# A minibinder against a bacterial HTH asnC-type domain-containing protein

Target sequence: MSNFTVTATDKKLLDLLATDAKLTHDQLAAMLGVAETEVSERIAALEAEGIIKGYQAVIDWEAIDANKATALIQLKVTPEPDQGFDKLAHRIMQFEEVEGVYLMSGGYDLTVIIQGQSMRDIALFVARRLSTLEGVQGTGTHFILSRYKDRNVIYHDEAQKETRSNVFYD

Starting binder sequence: NNDDGSFVLSPRNEEVIEEMVDLAVRLSDRGFIILSFEIEKLPGGTIRIRLRVRDPDGEEREYEAVVR

Predicted starting complex, target first:
């Protein structure tokens, strides 16, 4: 991305898409006060540069399967002298069970997000596949008991829940 | 358990890990909250496993196994 420029309008466009990616180019153009063709061209450019990484449905999997679990795993890692944490992070990224890998402030620890069919499956995966990796000194698995809000998506919304509960049909 | 820091689980390590995981599952089924499940590699192929839980009365408990 060495010569690509993100404009002030691009940032507003990105904010709108981050809130509601199903907005049409016509709707976006009206909201931004620009031509629809400009919206189309900027979205295509932002996708091509990898600034827009993709589009996904946000799904509350726990509402569908009560056993489905997500965990935060802290790894205590011995960094390599010349590669730091990168080699290990790239190795961990390859597991389909892993939905996130973060280098944490403090310089030595990785946080890994894992989703699994059950708490048991996650715990065994961590023990067998993560704890055994070169450079991993230890792991700490912490299960998410309730998801209230995650990456700007509300999973537990008292206002919506209360509205739905009080609706009666004739 | 070798000079480059890699680690291979022994059959005994695997057995104890499964026992501790099964304990966590049984406690969860009984209404305990699993606070954390920790695994630490120690010298000589030894592992330390710690399971921290909260019982339905709000008391925290810890189970530990150290195995080679």
């Amino acid at each position: 991305m060495s010569n690509f420029t993100v404009t002030a309008t691009d940032k507003k466009l990105l904010d709108l898409l981050a809130t509601d990616a199903k907005l049409t180019h016509d709707q976006l153009a009206a909201m931004l006060g620009v031509a629809e063709t400009e919206v189309s061209e900027r979205i295509a450019a932002l996708e091509a540069e990898g600034i827009i990484k993709g589009y996904q449905a946000v799904i509350d999997w726990e509402a569908i399967d009560a056993n489905k679990a997500t965990a935060l795993i802290q790894l205590k890692v011995t960094p390599e002298p010349d590669q730091g944490f990168d080699k290990l992070a790239h190795r961990i990224m390859q597991f389909e069970e892993v939905e996130g890998v973060y280098l944490m402030s403090g310089g030595y620890d990785l946080t890994v997000i894992i989703q699994g069919q059950s708490m048991r499956d996650i715990a065994l995966f961590v023990a067998r596949r993560l704890s055994t990796l070169e450079g991993v000194q230890g792991t700490g698995t912490h299960f998410i008991l309730s998801r209230y809000k995650d990456r700007n998506v509300i999973y537990h919304d008292e206002a919506q829940k209360e509205t739905r509960s009080n609706v009666f049909y004739d | 358990n070798n000079d480059d820091g890699s680690f291979v689980l022994s059959p005994r390590n695997e057995e104890v890990i499964e026992e501790m995981v099964d304990l966590a599952v049984r406690l969860s089924d009984r209404g305990f909250i699993i606070l954390s499940f920790e695994i630490e590699k120690l010298p000589g192929g030894t592992i330390r496993i710690r399971l921290r839980v909260r019982d339905p009365d709000g008391e925290e408990r810890e189970y530990e196994a150290v195995v080679r």

All structures here are computed, and every judgement of binding is derived from them rather than measured.

## 1. Ile17Met and Ser28Trp

The Ile17Met, Ser28Trp candidate looks like a step backward in predicted binding. Both binder helix positions keep their target partners, Ala127 and Met119 respectively. However, binder Leu9 leaves target Arg128 and binder Val21 leaves target Arg120, suggesting that the new side chains unsettle the fit.

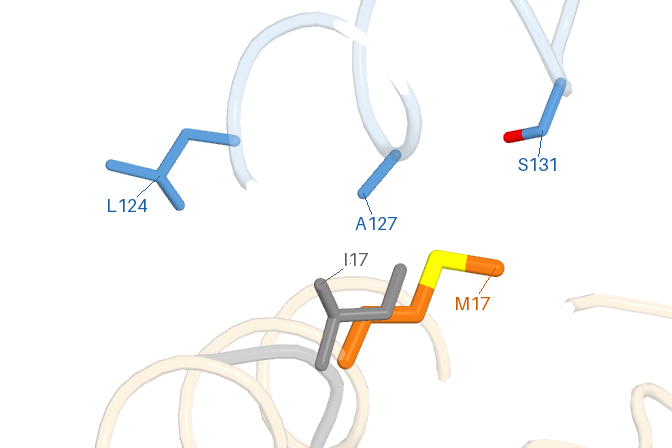
Ile17Met beside target Leu124, Ala127 and Ser131, with the old side chain gray, the new one orange and target residues blue. Dashes in these pictures mark polar contacts in a single prediction; the description keeps to bonds found in a majority of the models.

## 2. Asn1Ser and Ile39Val

With Asn1Ser and Ile39Val, the modelled complex seems about as tightly bound. Neither terminal residue holds the target. On the binder's first strand, Val39 retains isoleucine's contact with target Ala127 and backbone hydrogen bond to Thr139, and also meets Ser131. Both side chains are β-branched and suit a strand. The starting design stays.

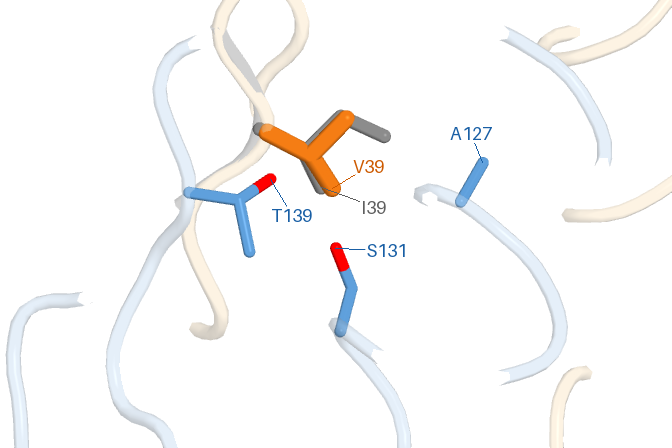
Ile39Val with target Ala127, Ser131 and Thr139.

## 3. Ile34Phe and Ile39Pro

According to the structural model, Ile34Phe with Ile39Pro greatly decreases binding. The binder cannot be placed reliably. Its Ile34 previously rested against target Met119 and Phe143, while Ile39 paired with Thr139. Proline lacks an amide hydrogen and disrupts strand pairing, a plausible cause, although the bulkier phenylalanine may contribute.

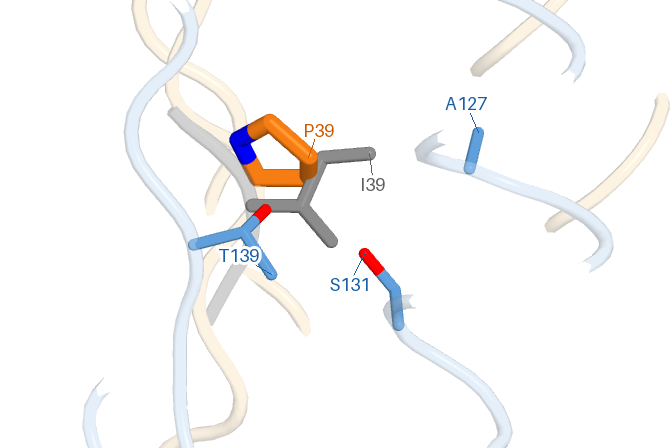
Ile39Pro with target Ala127, Ser131 and Thr139.

## 4. Ser36Val and Phe37His

The Ser36Val, Phe37His candidate looks like an improvement in predicted binding. Where serine only grazed the target, Val36 lies against its Gly140 and His142. Valine offers more nonpolar surface and favors strand geometry, which may help. Binder His37 preserves the backbone bond to target Thr141. Both swaps enter the best design so far.

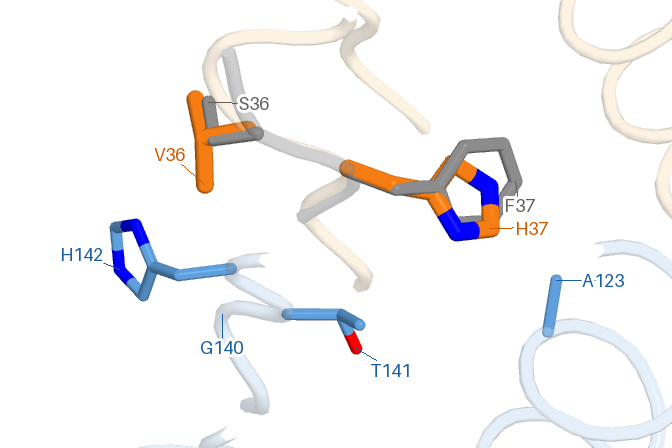
Ser36Val and Phe37His with target Ala123, Gly140, Thr141 and His142.

## 5. Val21Leu and Glu40Asp

With Val21Leu and Glu40Asp, the modelled complex seems much more loosely bound. Binder Leu21 keeps target Ala123 and Leu124 but loses Arg120, and binder Ile39 leaves target Ser131. Asp40, replacing a marginal contact, gains a salt bridge to target Lys76. Leucine may crowd the helices, or aspartate may weaken the strand.

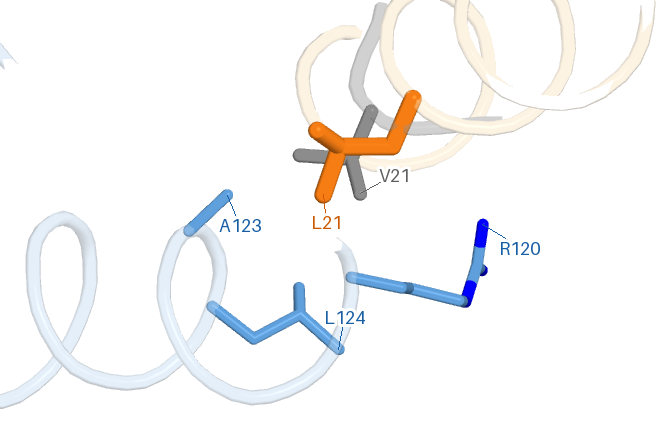
Val21Leu with target Arg120, Ala123 and Leu124.

## 6. Val25Tyr and Ile39His

The model predicts that Val25Tyr with Ile39His sharply decreases binding. No dependable arrangement emerges. Binder Val25 had nestled against target Met119 and Arg120, and Ile39 against Ala127 and Ser131. Larger, more polar rings may fit poorly in either place.

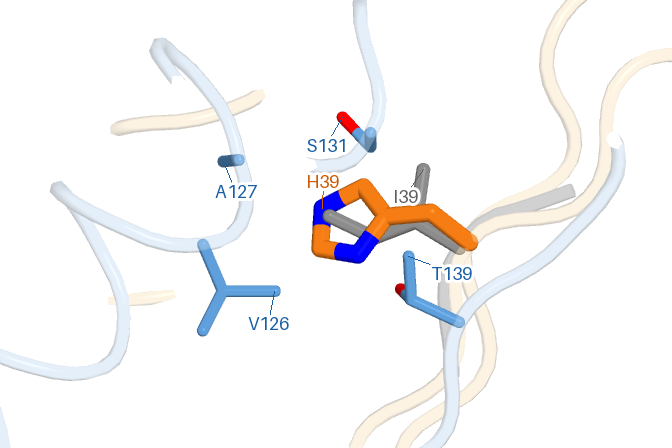
Ile39His with target Val126, Ala127, Ser131 and Thr139.

## 7. Ser6Glu and Glu18Ala

The Ser6Glu, Glu18Ala candidate looks like a setback in predicted binding. In the binder's opening loop, Glu6 turns a glancing contact into a salt bridge with target Arg91 and also meets Leu133. Binder Ala18, however, cannot maintain the salt bridge to target Arg128. That loss may outweigh the gain.

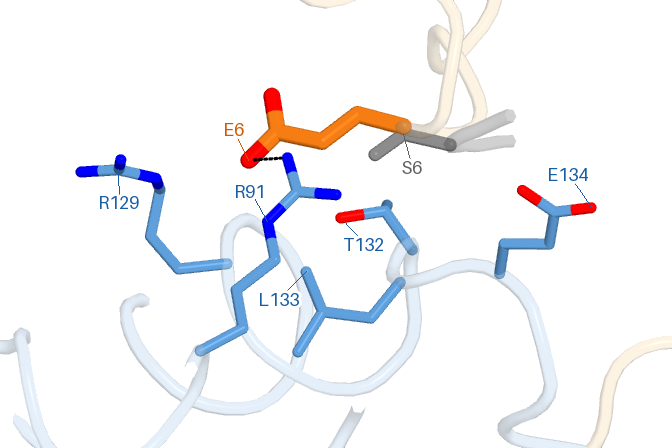
Ser6Glu with target Arg91, Arg129, Thr132, Leu133 and Glu134.

## 8. Ser6Gly and Leu35Tyr

With Ser6Gly and Leu35Tyr, the modelled complex seems far more loosely bound. Both positions only skim the target, before and after. Binder Ile33 gains target Leu145, but Leu9 loses target Arg128 and Val36 loses target Gly140. Glycine may loosen the loop or tyrosine disturb the strand; the contacts do not settle which.

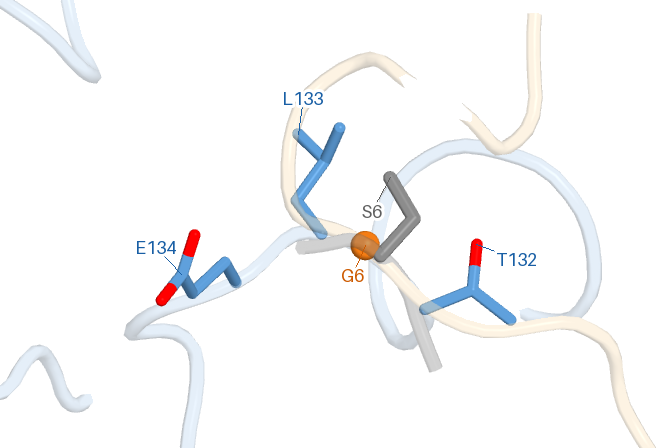
Ser6Gly with target Thr132, Leu133 and Glu134.

## 9. Asp4Tyr and Asp22Phe

According to the model, Asp4Tyr with Asp22Phe greatly decreases binding. The binder's placement becomes uncertain. Its Asp4 only brushed target Arg91 and Glu134, whereas Asp22 formed a salt bridge with Arg120. Removing negative charge opposite this arginine-rich surface is a likely cost.

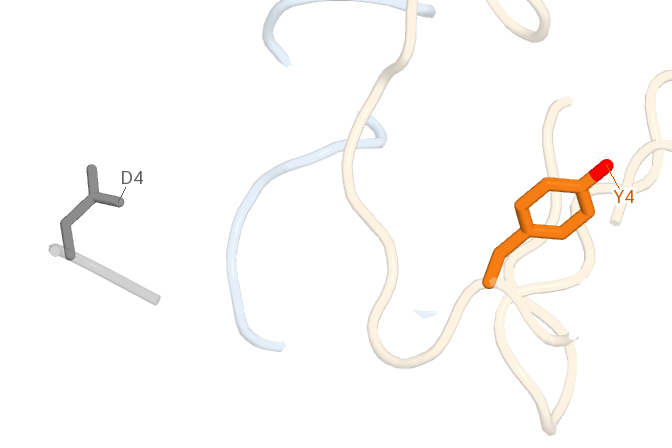
Asp4Tyr laid onto the earlier design's pose, with no target residue close enough to draw.

## 10. Asp4Glu and Glu14Pro

The Asp4Glu, Glu14Pro candidate looks like a large step backward in predicted binding. Neither new residue holds the target, and the salt bridge from binder position 14 to target Arg128 disappears. Binder Phe7 also releases target Thr132, and Leu9 releases target Arg128. Proline may distort the helix and displace the preceding loop.

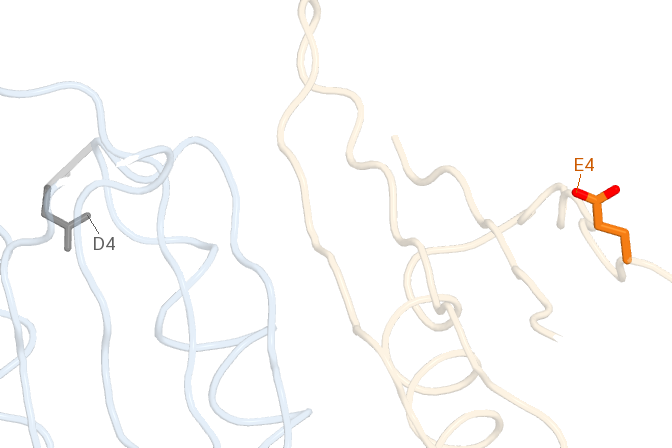
Asp4Glu with the old binder laid onto the new pose and no target residue close enough to draw.

## 11. Phe7Leu and Glu14Arg

With Phe7Leu and Glu14Arg, the modelled complex seems much more loosely bound. Binder Leu7 keeps its backbone bond to target Thr132 but loses the packing there. Binder Arg14 replaces the salt bridge to target Arg128 with a like charge. Repulsion could explain why binder Leu9 and Ile17 also lose target Arg128 and Ala127, respectively.

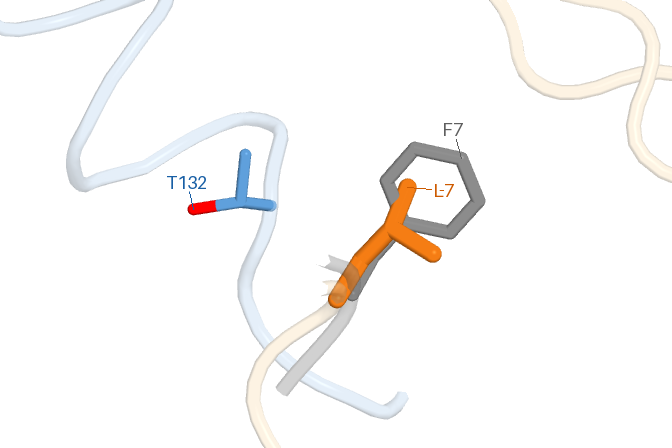
Phe7Leu with target Thr132.

## 12. Ser6Glu and Leu35Phe

The model predicts that Ser6Glu with Leu35Phe strongly decreases binding. This time binder Glu6 merely approaches target Arg91, without a salt bridge. Phe35 remains marginal, and its neighbor Val36 loses target Gly140. The same loss accompanied Leu35Tyr, hinting that an aromatic ring here disturbs the strand.

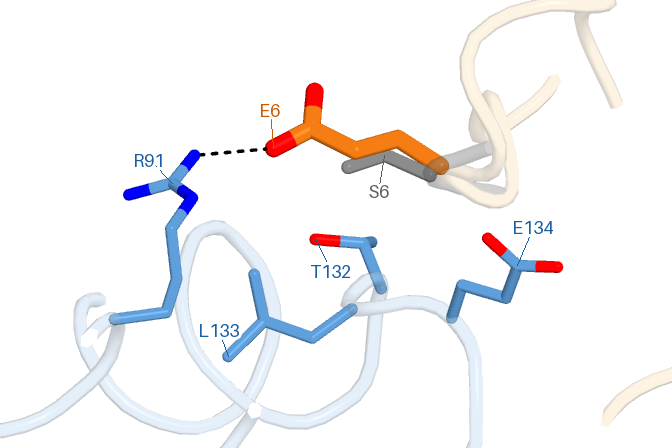
Ser6Glu with target Arg91, Thr132, Leu133 and Glu134.

## 13. Ile33Glu and Ile39Leu

The Ile33Glu, Ile39Leu candidate looks like a decline in predicted binding. Binder Glu33 meets target Leu145 more fully than isoleucine did, and Leu39 retains its predecessor's contacts, so lost contacts do not explain the result. Placing charge beside a nonpolar residue, or removing β-branching from the strand, might be responsible.

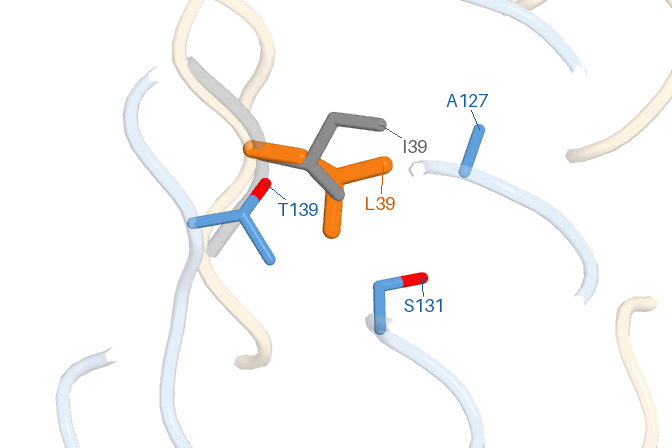
Ile39Leu with target Ala127, Ser131 and Thr139.

## 14. Glu14Leu and His37Phe

With Glu14Leu and His37Phe, the modelled complex seems more loosely bound. Binder Phe37 keeps the backbone bond to target Thr141, but uncharged Leu14 cannot form the salt bridge to Arg128. Binder Leu9, Val21 and Ser28 lose target Arg128, Leu124 and Met119, respectively. Every replacement of Glu14 so far suggests that its charge helps seat the helix.

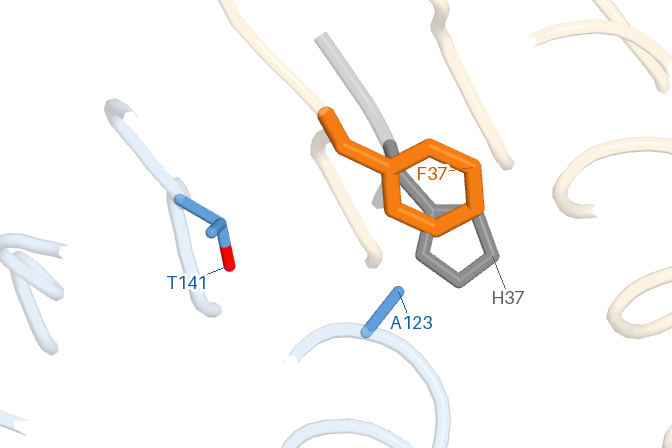
His37Phe with target Ala123 and Thr141.

## 15. Ser6Asp and His37Phe

According to the structural model, Ser6Asp with His37Phe increases binding. Unlike the loosely engaged serine, binder Asp6 forms a salt bridge with target Arg91, rests against Leu133 and hydrogen-bonds to the Glu134 backbone. Binder Asp4 now also lies against target Arg91 and pairs with its charge. Position 37 keeps its backbone bond, so the anchored loop is the likelier source of the gain. This becomes the best design so far.

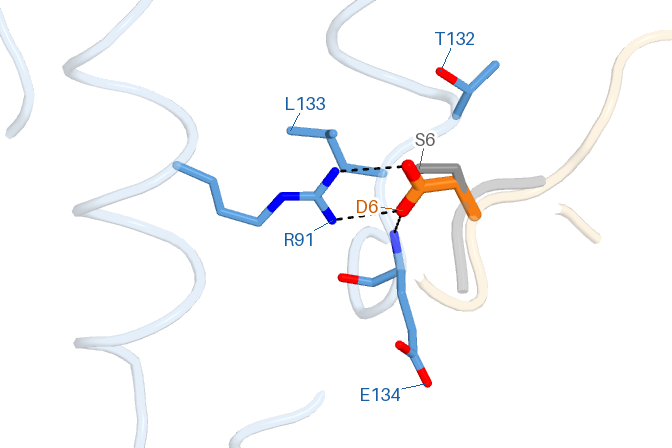
Ser6Asp with target Arg91, Thr132, Leu133 and Glu134.

## 16. Phe7Leu and Phe32Ser

The Phe7Leu, Phe32Ser candidate looks essentially unchanged in predicted binding. Binder Leu7 preserves both the packing and the backbone bond at target Thr132, and position 32 stays off the interface. Binder Lys41 trades a hydrogen bond from the backbone of target Ser131 to that of Thr132. This tolerance points toward Glu14Arg as the problem in candidate 11. Neither swap is kept.

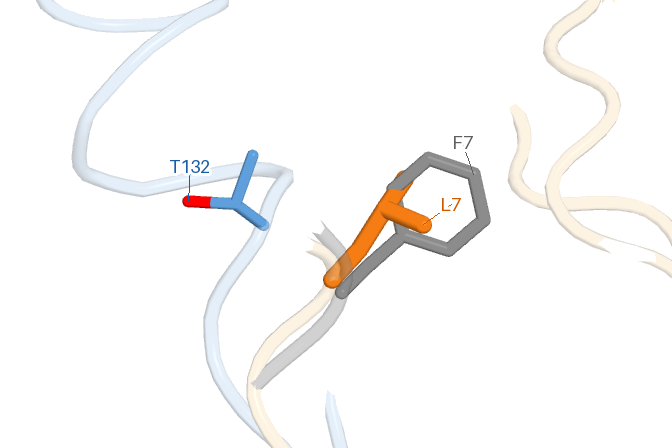
Phe7Leu with target Thr132.

## 17. Ser28Leu and Glu40Ser

With Ser28Leu and Glu40Ser, the modelled complex seems far more loosely bound. Binder position 28 shifts from target Met119 to Phe143, while position 40 still only skirts Gln137 and Gly138. Binder Glu14 gains packing against target Arg128, but Val36 loses target Gly140 and His142. Either swap may disturb how the strand sits.

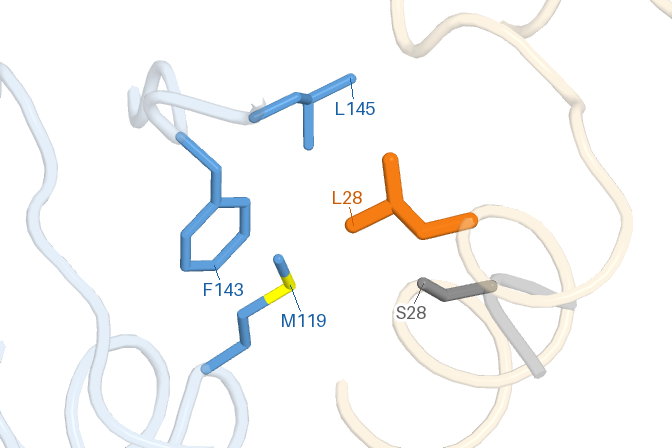
Ser28Leu with target Met119, Phe143 and Leu145.

## 18. Asp6Gln and Ile17Val

The model predicts that Asp6Gln with Ile17Val greatly decreases binding. Neutral Gln6 loses the salt bridge to target Arg91 and the hydrogen bond to Glu134, and binder Asp4 stops resting against that arginine. Binder Val17 still meets target Ala127. The released loop is a plausible cause, though the smaller valine may contribute.

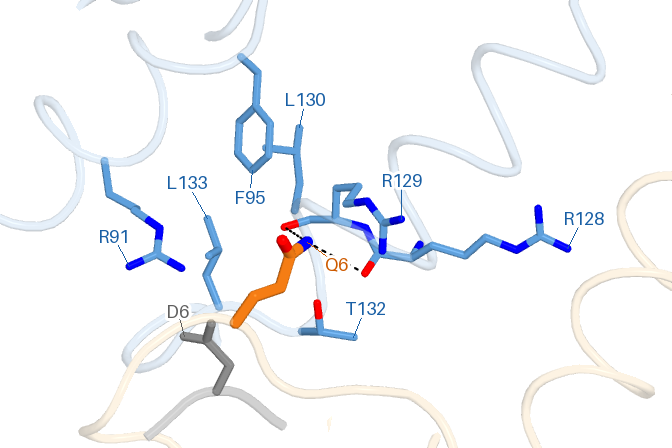
Asp6Gln with target Arg91, Phe95, Arg128, Arg129, Leu130, Thr132 and Leu133, the old binder laid onto the new pose.

## 19. Ser28Trp and Phe37His

The Ser28Trp, Phe37His candidate looks about level in predicted binding. Binder Trp28 keeps the contact with target Met119, and His37 the backbone bond to Thr141. Neither swap is retained. The result suggests that position 37 accepts either ring, and casts suspicion on Ile17Met in candidate 1, although the backgrounds differ.

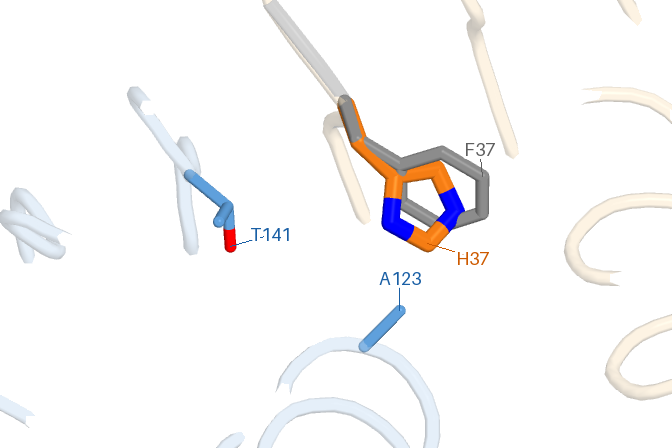
Phe37His with target Ala123 and Thr141.

## The final design and the target's preferences

Candidate 15 is the best overall, with a confidently modelled interface and far better predicted binding than the start. It carries Ser6Asp and Ser36Val, with position 37 restored to phenylalanine.

Final binder sequence: NNDDGDFVLSPRNEEVIEEMVDLAVRLSDRGFIILVFEIEKLPGGTIRIRLRVRDPDGEEREYEAVVR

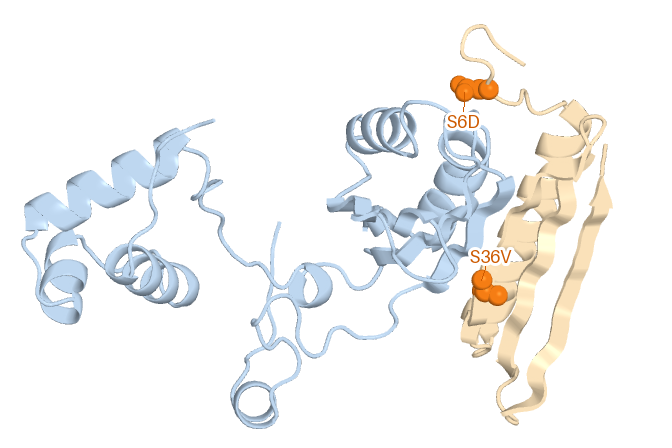
The final complex, with the target pale blue, the binder pale orange and side chains differing from the start as orange spheres.

The predictions favor acidic binder residues opposite the target's arginines: Asp4 and Asp6 at Arg91, Glu14 and Glu18 at Arg128, and Asp22 at Arg120. Moderately sized nonpolar residues suit the neighboring surface, with binder Ile17, Val21 and Val25 along the target helix, and Leu9 and either phenylalanine or leucine at position 7 against target Thr132.

They also favor an intact binder strand, hydrogen-bonded to the target backbone through positions 35, 37, 39 and 41. β-branched side chains suit it: Ile34 against target Met119 and Phe143, Val36 against Gly140 and His142, and isoleucine or valine at 39 against Ala127 and Ser131.

Because the swaps come in pairs, the warnings are inferences. The predictions argue against removing or reversing the acidic charges, putting proline in the helix or strand, and introducing rings at binder positions 25, 35 or 39.